Designing a minibinder against an ankyrin repeat protein

The surface this binder covers is a stretch of helix and loop on an ankyrin repeat-containing domain protein from Hypocreomycetidae. It mixes hydrophobic side chains with acidic ones and exposed backbone. The binder, a helical protein of 88 residues, lies across it with its second and third helices.

Target sequence: MDPDNDRFPLHTAAREGRATVAEALLKADPKLSQRKDDDGRFPIHWAASSNNLDIMLLLANQRSFDADVQDDSGWSPLMISASVPDSEAILKLLIQRDADINLKNTSGQVNTPLTSPPQPLHG

Starting binder: SLEEALDRIASKHSEEARILFRAFVKLMKLIKEDKELNKERKIRFARKLYRRFSRTLAREFGGGSEEGEEFLKIFKEFFKEILKELKQ

Folding the sequences together gives this model.
């Protein structure tokens, strides 16, 4: 309730669409993207509900990015973005990132750059 | 239609259920129209979303309620129609 004591500045930046502020916060402390606020939401959920593509792109570049992460109500970023008008750019981003991640995990563990494809040996 | 029945049940229950169901419909349309995903990937992603939305909608209906059970039965049939379209 006290706006001067913002415990969740990345969440506020994501909700309010302040992409320059969000970028600076993530550079200073990437772990901010992994915090839930008092509403049980990660910053990605606020970026989805506010339909902020620039902020979603910043969050999608984080190592911890998870297009499926649920808030305390069980809503994922995809569910939230699909409920928001004019959200097609964010929806396509989330679909592509989730589809790519799933397919790479299924098939991308076959070879290292140094091993032969026909009969790979670990190590 | 099954979509109209589901929309009525969800809307009668709560704003959250209505929003979730309409979000599902919007996502299925985007997957169907996506030009970068092949048929197999569209089906796989649609099944993943069906499972996630089913769980979240069940929670929204209060888990185990008659209304929720009715919704989920119709929702399953609706999704079967979507799968038929994706397989074409």
């Amino acid at each position: 309730m006290d706006p001067d004591n913002d415990r969740f500045p990345l969440h506020t930046a994501a909700r309010e669409g302040r992409a320059t502020v969000a970028e600076a916060l993530l550079k200073a402390d990437p772990k901010l993207s992994q915090r839930k606020d008092d509403d049980g939401r990660f910053p990605i959920h606020w970026a989805a509900s506010s339909n902020n593509l620039d902020i979603m792109l910043l969050l999608a570049n984080q190592r911890s990015f998870d297009a499926d992460v649920q808030d305390d109500s069980g809503w994922s970023p995809l569910m939230i973005s699909a409920s928001v008008p004019d959200s097609e750019a964010i929806l396509k981003l989330l679909i592509q990132r989730d589809a790519d991640i799933n397919l790479k995990n299924t098939s991308g563990q076959v070879n290292t750059p140094l091993t032969s494809p026909p009969q790979p040996l670990h190590g | 239609s099954l979509e109209e029945a589901l929309d009525r049940i969800a809307s009668k229950h709560s704003e959250e259920a209505r929003i979730l169901f309409r979000a599902f419909v919007k996502l299925m349309k985007l997957i169907k129209e996506d030009k970068e995903l092949n048929k197999e990937r569209k089906i796989r992603f649609a099944r993943k979303l069906y499972r996630r939305f089913s769980r979240t909608l069940a929670r929204e209906f209060g888990g185990g309620s008659e209304e929720g059970e009715e919704f989920l039965k119709i929702f399953k049939e609706f999704f079967k129609e979507i799968l038929k379209e994706l397989k074409q």

Every structure here is computed, and every change in binding is a prediction rather than a measurement. Each variant is built from and compared with the best design so far, called the reference. Swaps are always in the binder.

1. Problem: Loop residue E36 only grazes target Q96. Does E36->L leave predicted binding unchanged? Solution: No, it goes up, and L36 enters the reference. The leucine also only grazes Q96, so contacts don't explain the gain. Shedding a negative charge may help against an acidic surface.

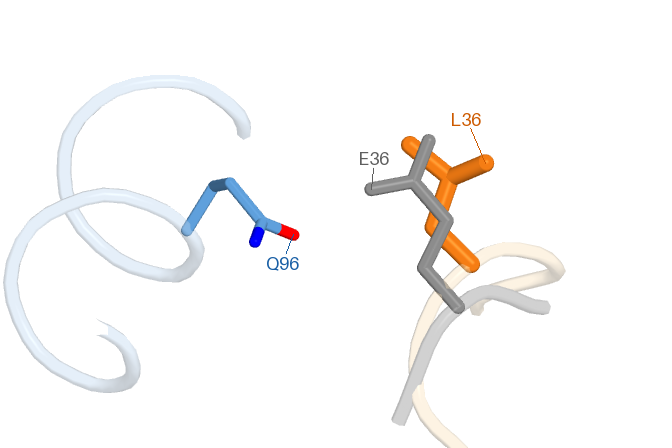
E36->L beside target Q96, with the old side chain gray, the new one orange and the target's residues blue. These views use one predicted model apiece and draw its polar contacts as dashes; only those that persist from model to model count as bonds in the text.

2. Problem: This variant combines I19->L, K26->I and R59->S. In helix 2, I19 rests on target W75, while K26 lies against target A82 and L91 and hydrogen-bonds to S87 and the backbone of A82 and V84. In helix 3, R59 bonds to the backbone of target S73. True or false: predicted binding falls below the reference's. Solution: True, by a wide margin, and the complex cannot be modelled reliably. Isoleucine cannot make lysine's side-chain hydrogen bonds, so position 26 is a suspect, though no swap is isolated.

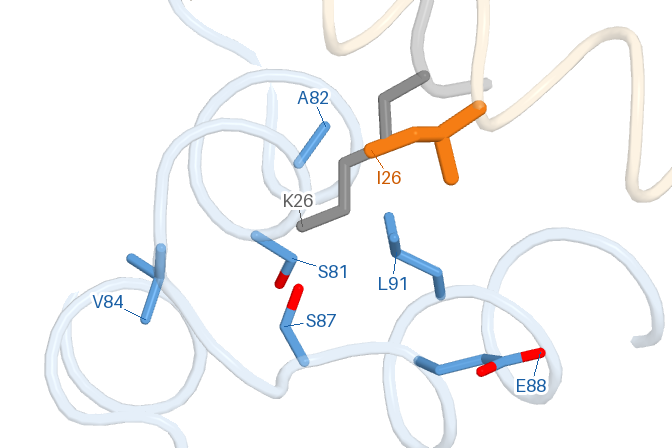
K26->I with target A82, V84, S87 and L91.

3. Problem: A23, in helix 2, sits against target A82. Claim: A23->K makes a better predicted binder than the reference. Agree or disagree? Solution: Disagree; it is predicted to be far worse, with no dependable binding position. Two alanines in contact suggest a close approach, which probably leaves no room for a long, charged lysine.

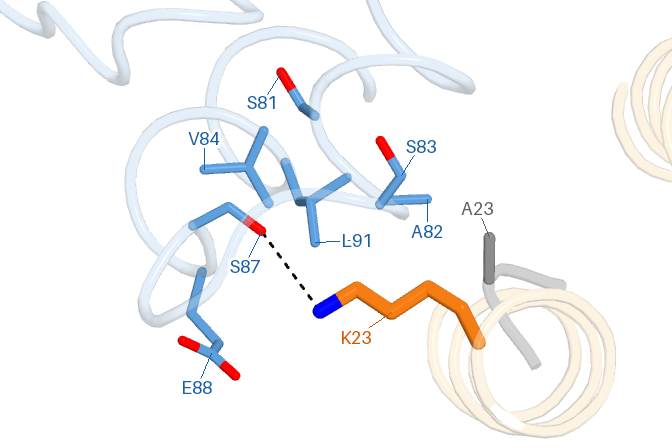
A23->K with target S81, A82 and S83.

4. Problem: Take F45->M, Y50->F and R52->M, all in helix 3. F45 contacts target L78, I95 and D98, Y50 has no lasting partner on the target, and R52 forms a salt bridge with target D68. Does the modelled binder become less sticky? Solution: No, it is predicted to be stickier, and all three swaps are kept. M45 retains I95 and D98, M52 leans against D68, and F50 stays out of contact. Binder T56 gains a hydrogen bond to the backbone of target G74, and binder R59 settles against target S73. Flexible methionines may let the helix seat better, but the credit belongs to the set.

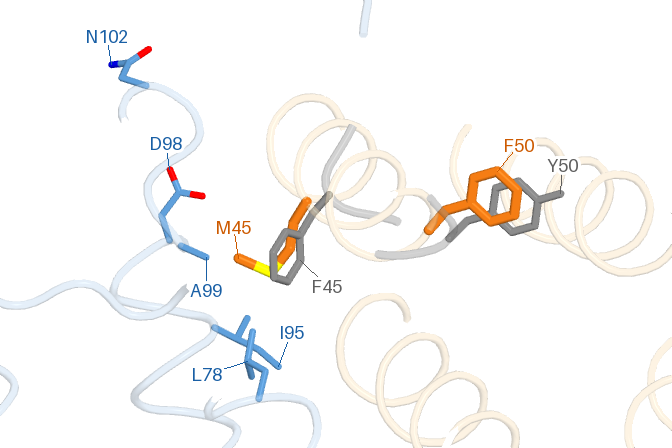
F45->M and Y50->F with target L78, I95 and D98.

5. Problem: L30, in helix 2, touches target L91, and L49, in helix 3, brushes target L78. Would L30->M with L49->S help or hurt the predicted interaction? Solution: Neither, really, so the reference stands. M30 keeps L91 and adds target E88, while S49 still brushes L78. Binder L27 trades target A82 for I95, and binder D34 gains a hydrogen bond to target Q96. Methionine seems a fair substitute for leucine here, and the added contacts bring no net gain.

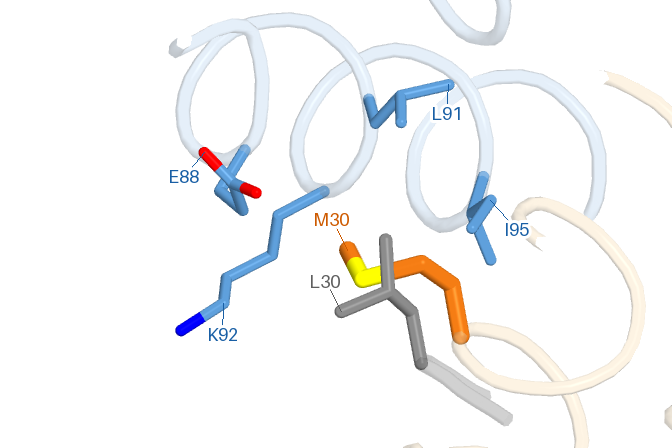
L30->M with target E88 and L91.

6. Problem: L20, in helix 2, lies against target W75, and L36 now rests on target Q96. Do L20->I and L36->S leave predicted binding unchanged? Solution: No, it goes down. I20 keeps W75 and S36 hydrogen-bonds to Q96, but binder I19 leaves W75, and binder T56 and R59 lose their bonds to the target backbone at G74 and D72. Isoleucine branches closer to the main chain than leucine and may disturb the fit, though either swap could be responsible.

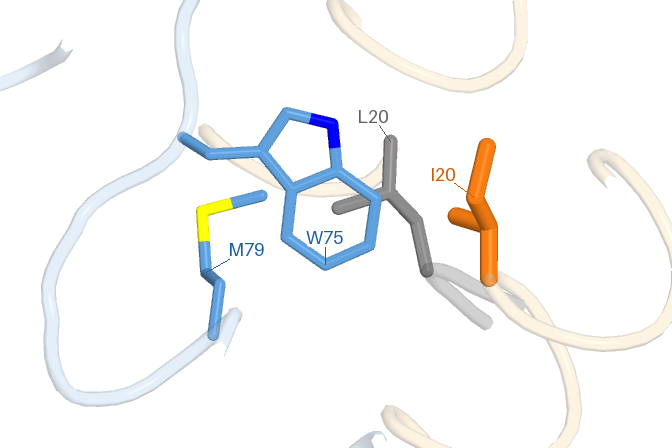
L20->I with target W75 and M79.

7. Problem: E16, in helix 2, skims target W75, and M52 leans on target D68. True or false: with E16->V and M52->T, predicted binding is weaker than the reference's. Solution: False; it is about the same, and neither swap is kept. V16 still skims W75, T52 touches target M79 instead of D68, and binder I19 comes off W75. Neither lost contact appears essential.

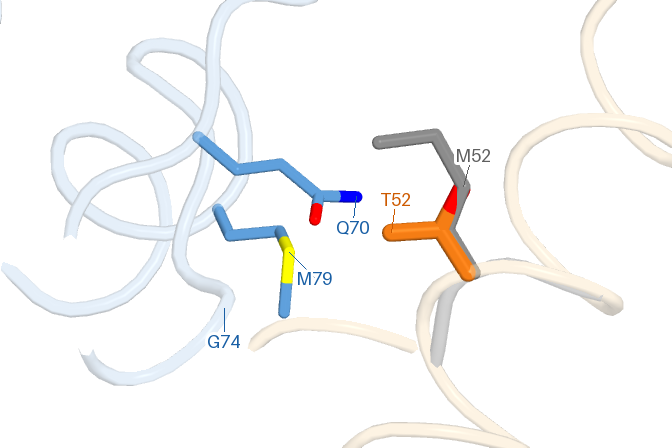
M52->T with target Q70, G74 and M79, the old binder overlaid on the new pose.

8. Problem: K26 rests on target A82 and hydrogen-bonds to its backbone and to target S87. R59 touches target S73 and bonds to the backbone of target D72. Claim: K26->R with R59->K improves predicted binding. Agree or disagree? Solution: Agree, and this variant becomes the reference. R26 bonds to S87 and the backbone of both A82 and V84, forms a salt bridge with E88 and lies against L91, all on the target. K59 makes only glancing contact, and binder M45 gains target A99. Arginine's broad, charged tip can serve several oxygens at once, which makes R26 the likelier contributor.

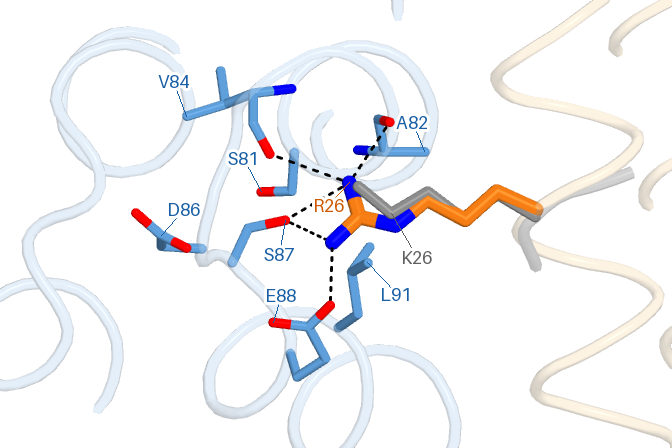
K26->R with target A82, V84, S87, E88 and L91.

9. Problem: L27, in helix 2, nestles against target L78 and A82. With L27->R, is the binder predicted to become less sticky? Solution: Yes, much less, and no trustworthy complex emerges. This spot is hydrophobic, so arginine would probably have to bury its charge without a partner.

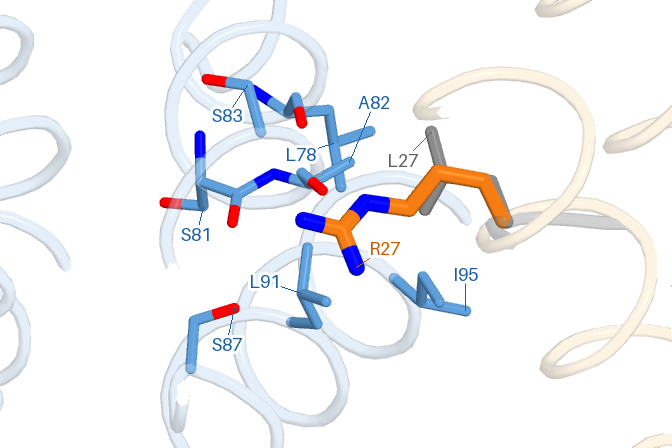
L27->R with target L78, A82, L91 and I95, the variant overlaid on the earlier design's pose.

10. Problem: R44 in helix 3 and F79 and K80 in helix 4 have no consistent contact with the target. Would R44->M, F79->A and K80->E help or hurt? Solution: They help predicted binding, and all three are carried forward. The new residues make no regular target contact either, but the binder changes position and its L20 now reaches target M79. The effect seems indirect, perhaps through how the binder's helices fit together.

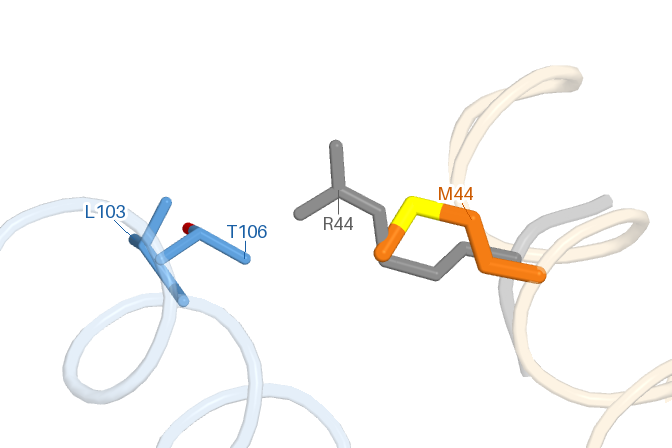
R44->M with target L103 and T106.

11. Problem: Consider L20->F, R26->A and T56->S. L20 touches target W75 and M79, R26 holds its polar network from target A82 to E88, and T56 rests on M79 while bonding to the backbone of target G74. Does predicted binding stay unchanged? Solution: No, it drops sharply, and the binder's placement becomes uncertain. Alanine cannot replace arginine's bonds, phenylalanine may crowd its site, and serine lacks threonine's methyl group. Any of these could contribute.

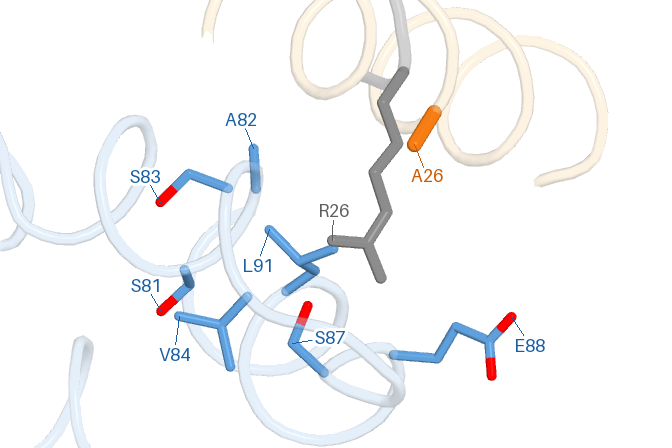
R26->A with target A82, V84, S87 and E88.

12. Problem: T56 pairs its hydrogen bond to target G74 with a contact to target M79. True or false: T56->Y alone weakens predicted binding. Solution: True, and greatly. Y56 still touches M79, but the G74 bond is gone and the binder moves. New contacts, including a salt bridge from binder R41 to target D100, do not compensate. Tyrosine's hydroxyl probably sits too far out to do threonine's job, and its ring needs more room.

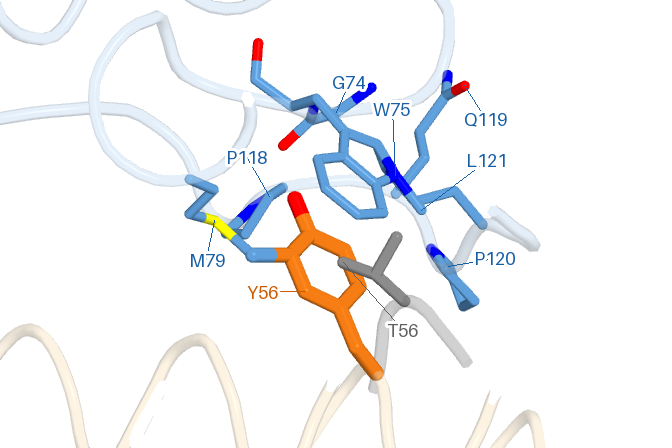
T56->Y with target G74, W75 and M79.

13. Problem: F53, in helix 3, presses on target M79, while its neighbours S54 and R55 have no regular target partner. Claim: F53->L, S54->G and R55->K give a better predicted binder. Agree or disagree? Solution: Disagree; it is predicted to be much worse. L53 hardly reaches M79, binder T56 loses M79 too, and the binder sits differently. Losing the aromatic ring may loosen the grip on that methionine, and glycine may also destabilize the helix.

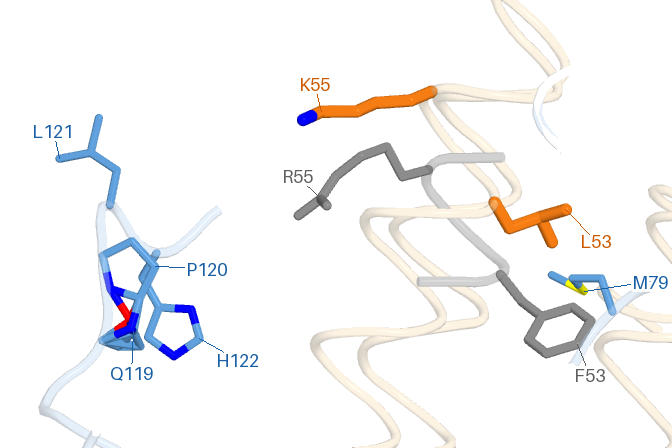
F53->L and R55->K with target M79 and Q119 through H122.

14. Problem: In helix 2, L30 touches target L91 and I31 grazes target I95. With L30->Y and I31->V, does the modelled binder become less sticky? Solution: Yes, far less. Y30 contacts target E88 and L91, and V31 still grazes I95. Farther off, binder L20 loses target M79, and binder M52 moves from target D68 to M79. M30 had the same partners as Y30 in a variant predicted to bind like its reference, so the rigid ring may be the trouble, though V31 is not ruled out.

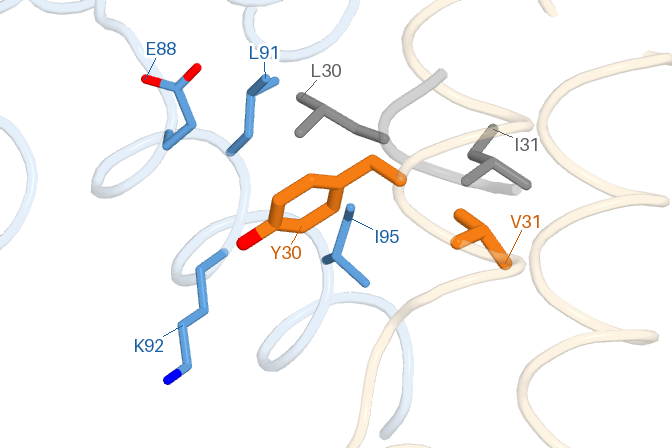
L30->Y and I31->V with target E88, L91 and I95.

15. Problem: L20 contacts target W75 and M79, while in helix 3, R41 rests on target L103 and L49 brushes target L78. Would L20->K, R41->Y and L49->I help or hurt? Solution: They hurt predicted binding badly. K20 keeps W75 but loses M79, and I49 is out of contact. Y41 touches target A99 and hydrogen-bonds to target D98 and the backbone of I95. A charge on the hydrophobic patch at position 20 plausibly outweighs those new bonds, though the swaps are not separated.

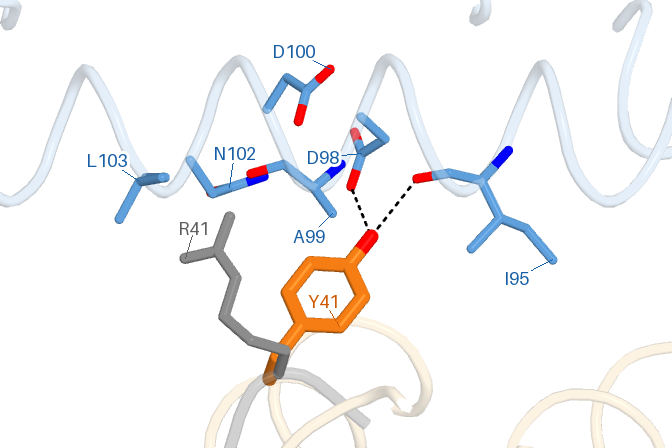
R41->Y with target I95, D98, A99 and L103.

16. Problem: L27 sits against target L78 and A82, and T56 against target M79, with its bond to G74. Do L27->V and T56->Y leave predicted binding unchanged? Solution: No, it falls steeply. The binder is displaced, V27 touches target I95 instead of its old partners, and Y56 keeps only M79. T56->Y causes a large predicted loss by itself, so this says little about valine at 27.

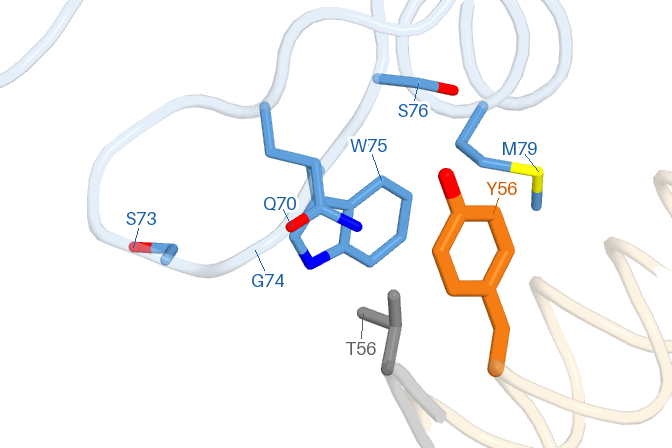
T56->Y with target S73, G74, W75 and M79.

17. Problem: L83, in helix 4, has no persistent target contact. True or false: with L83->I, the binder is predicted to bind less well than the reference. Solution: False; predicted binding is about equal, and the swap is not kept. I83 picks up target L114, but this contact lies outside the main site and seems to add little.

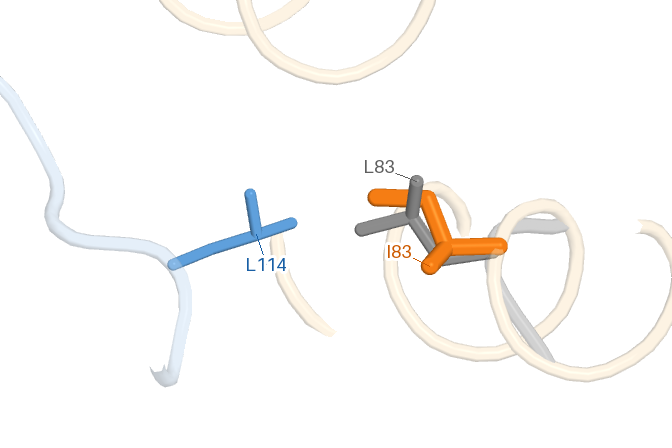
L83->I with target L114, the old binder overlaid on the new pose.

18. Problem: S54 and A58, in helix 3, hold no lasting contact with the target, and between them T56 engages target G74 and M79. Claim: S54->Y, T56->D and A58->L improve predicted binding. Agree or disagree? Solution: Disagree; it is far worse. Y54 and L58 find no target partner. D56 touches M79 without bonding to G74, and binder L20 loses M79. Aspartate normally cannot donate a hydrogen bond, and its charge suits a methionine neighbour poorly, so it is the leading suspect.

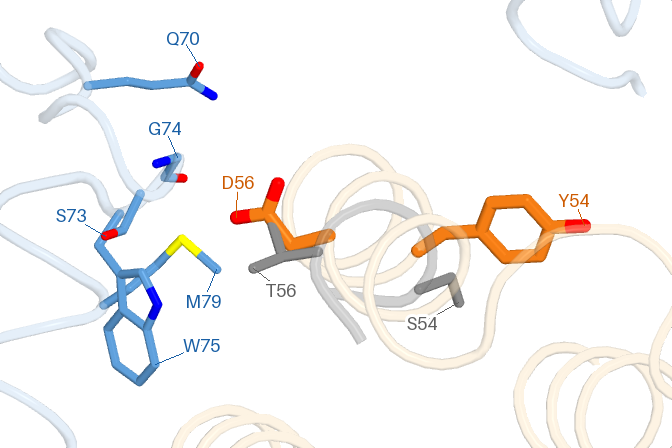
T56->D and S54->Y with target G74, W75 and M79.

19. Problem: L20 spans target W75 and M79. With L20->I alone, is the binder predicted to become less sticky? Solution: Yes, by a lot. I20 keeps W75 but loses M79, and the binder shifts. As in variant 6, binder I19 leaves W75 and binder T56 loses its bond to target G74. Leucine and isoleucine are isomers, so shape is the likely explanation.

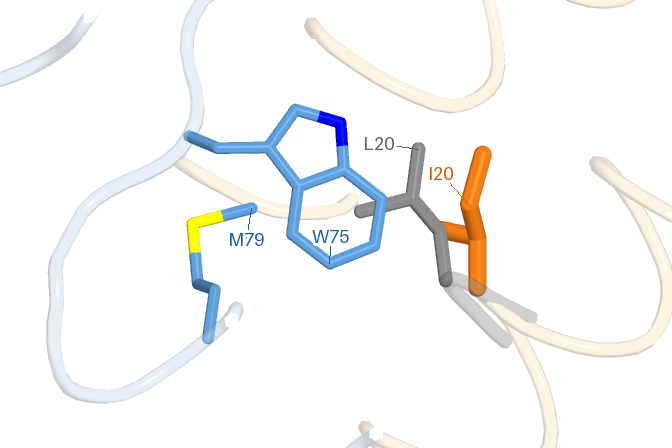
L20->I with target W75 and M79.

The best design overall is variant 10, which carries K26->R, E36->L, R44->M, F45->M, Y50->F, R52->M, R59->K, F79->A and K80->E. It is predicted to bind far better than the starting binder, and its interface is modelled with confidence.

Final binder: SLEEALDRIASKHSEEARILFRAFVRLMKLIKEDKLLNKERKIMMARKLFRMFSRTLAKEFGGGSEEGEEFLKIFKEFAEEILKELKQ

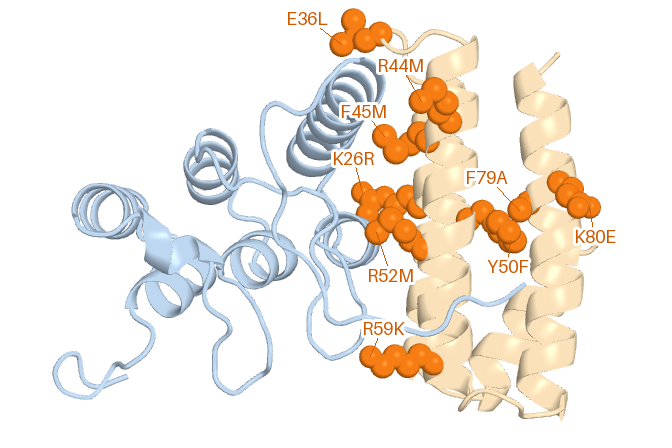
The whole final complex, with the target pale blue, the binder pale orange and side chains that differ from the start as orange spheres.

So what does this target want? Around target W75 and M79, the predictions favor leucine at binder position 20 and threonine at 56, whose hydroxyl can reach the G74 backbone. They also lean toward phenylalanine at 53, though it is only changed alongside other swaps. Around target L78, A82 and L91, they favor a small residue at 23, leucine at 27, and leucine or methionine at 30. At 26 they point to a long, positively charged hydrogen-bond donor, with arginine reaching target E88, S87 and the nearby backbone.

Along the rest of helix 3, the favored design sets methionine 45 against target I95, D98 and A99, and arginine 41 against target L103. Its lysine 48 forms salt bridges with target D68 and D98, but is never varied. Position 52 appears more forgiving.

The predictions argue against long, charged side chains at 23 and 27, isoleucine at 20 and tyrosine at 56. Less directly, they discourage charge at 20 or 56, a ring at 30 and a nonpolar residue at 26. New contacts at the edges do not rescue predicted binding in variants that disturb this central fit.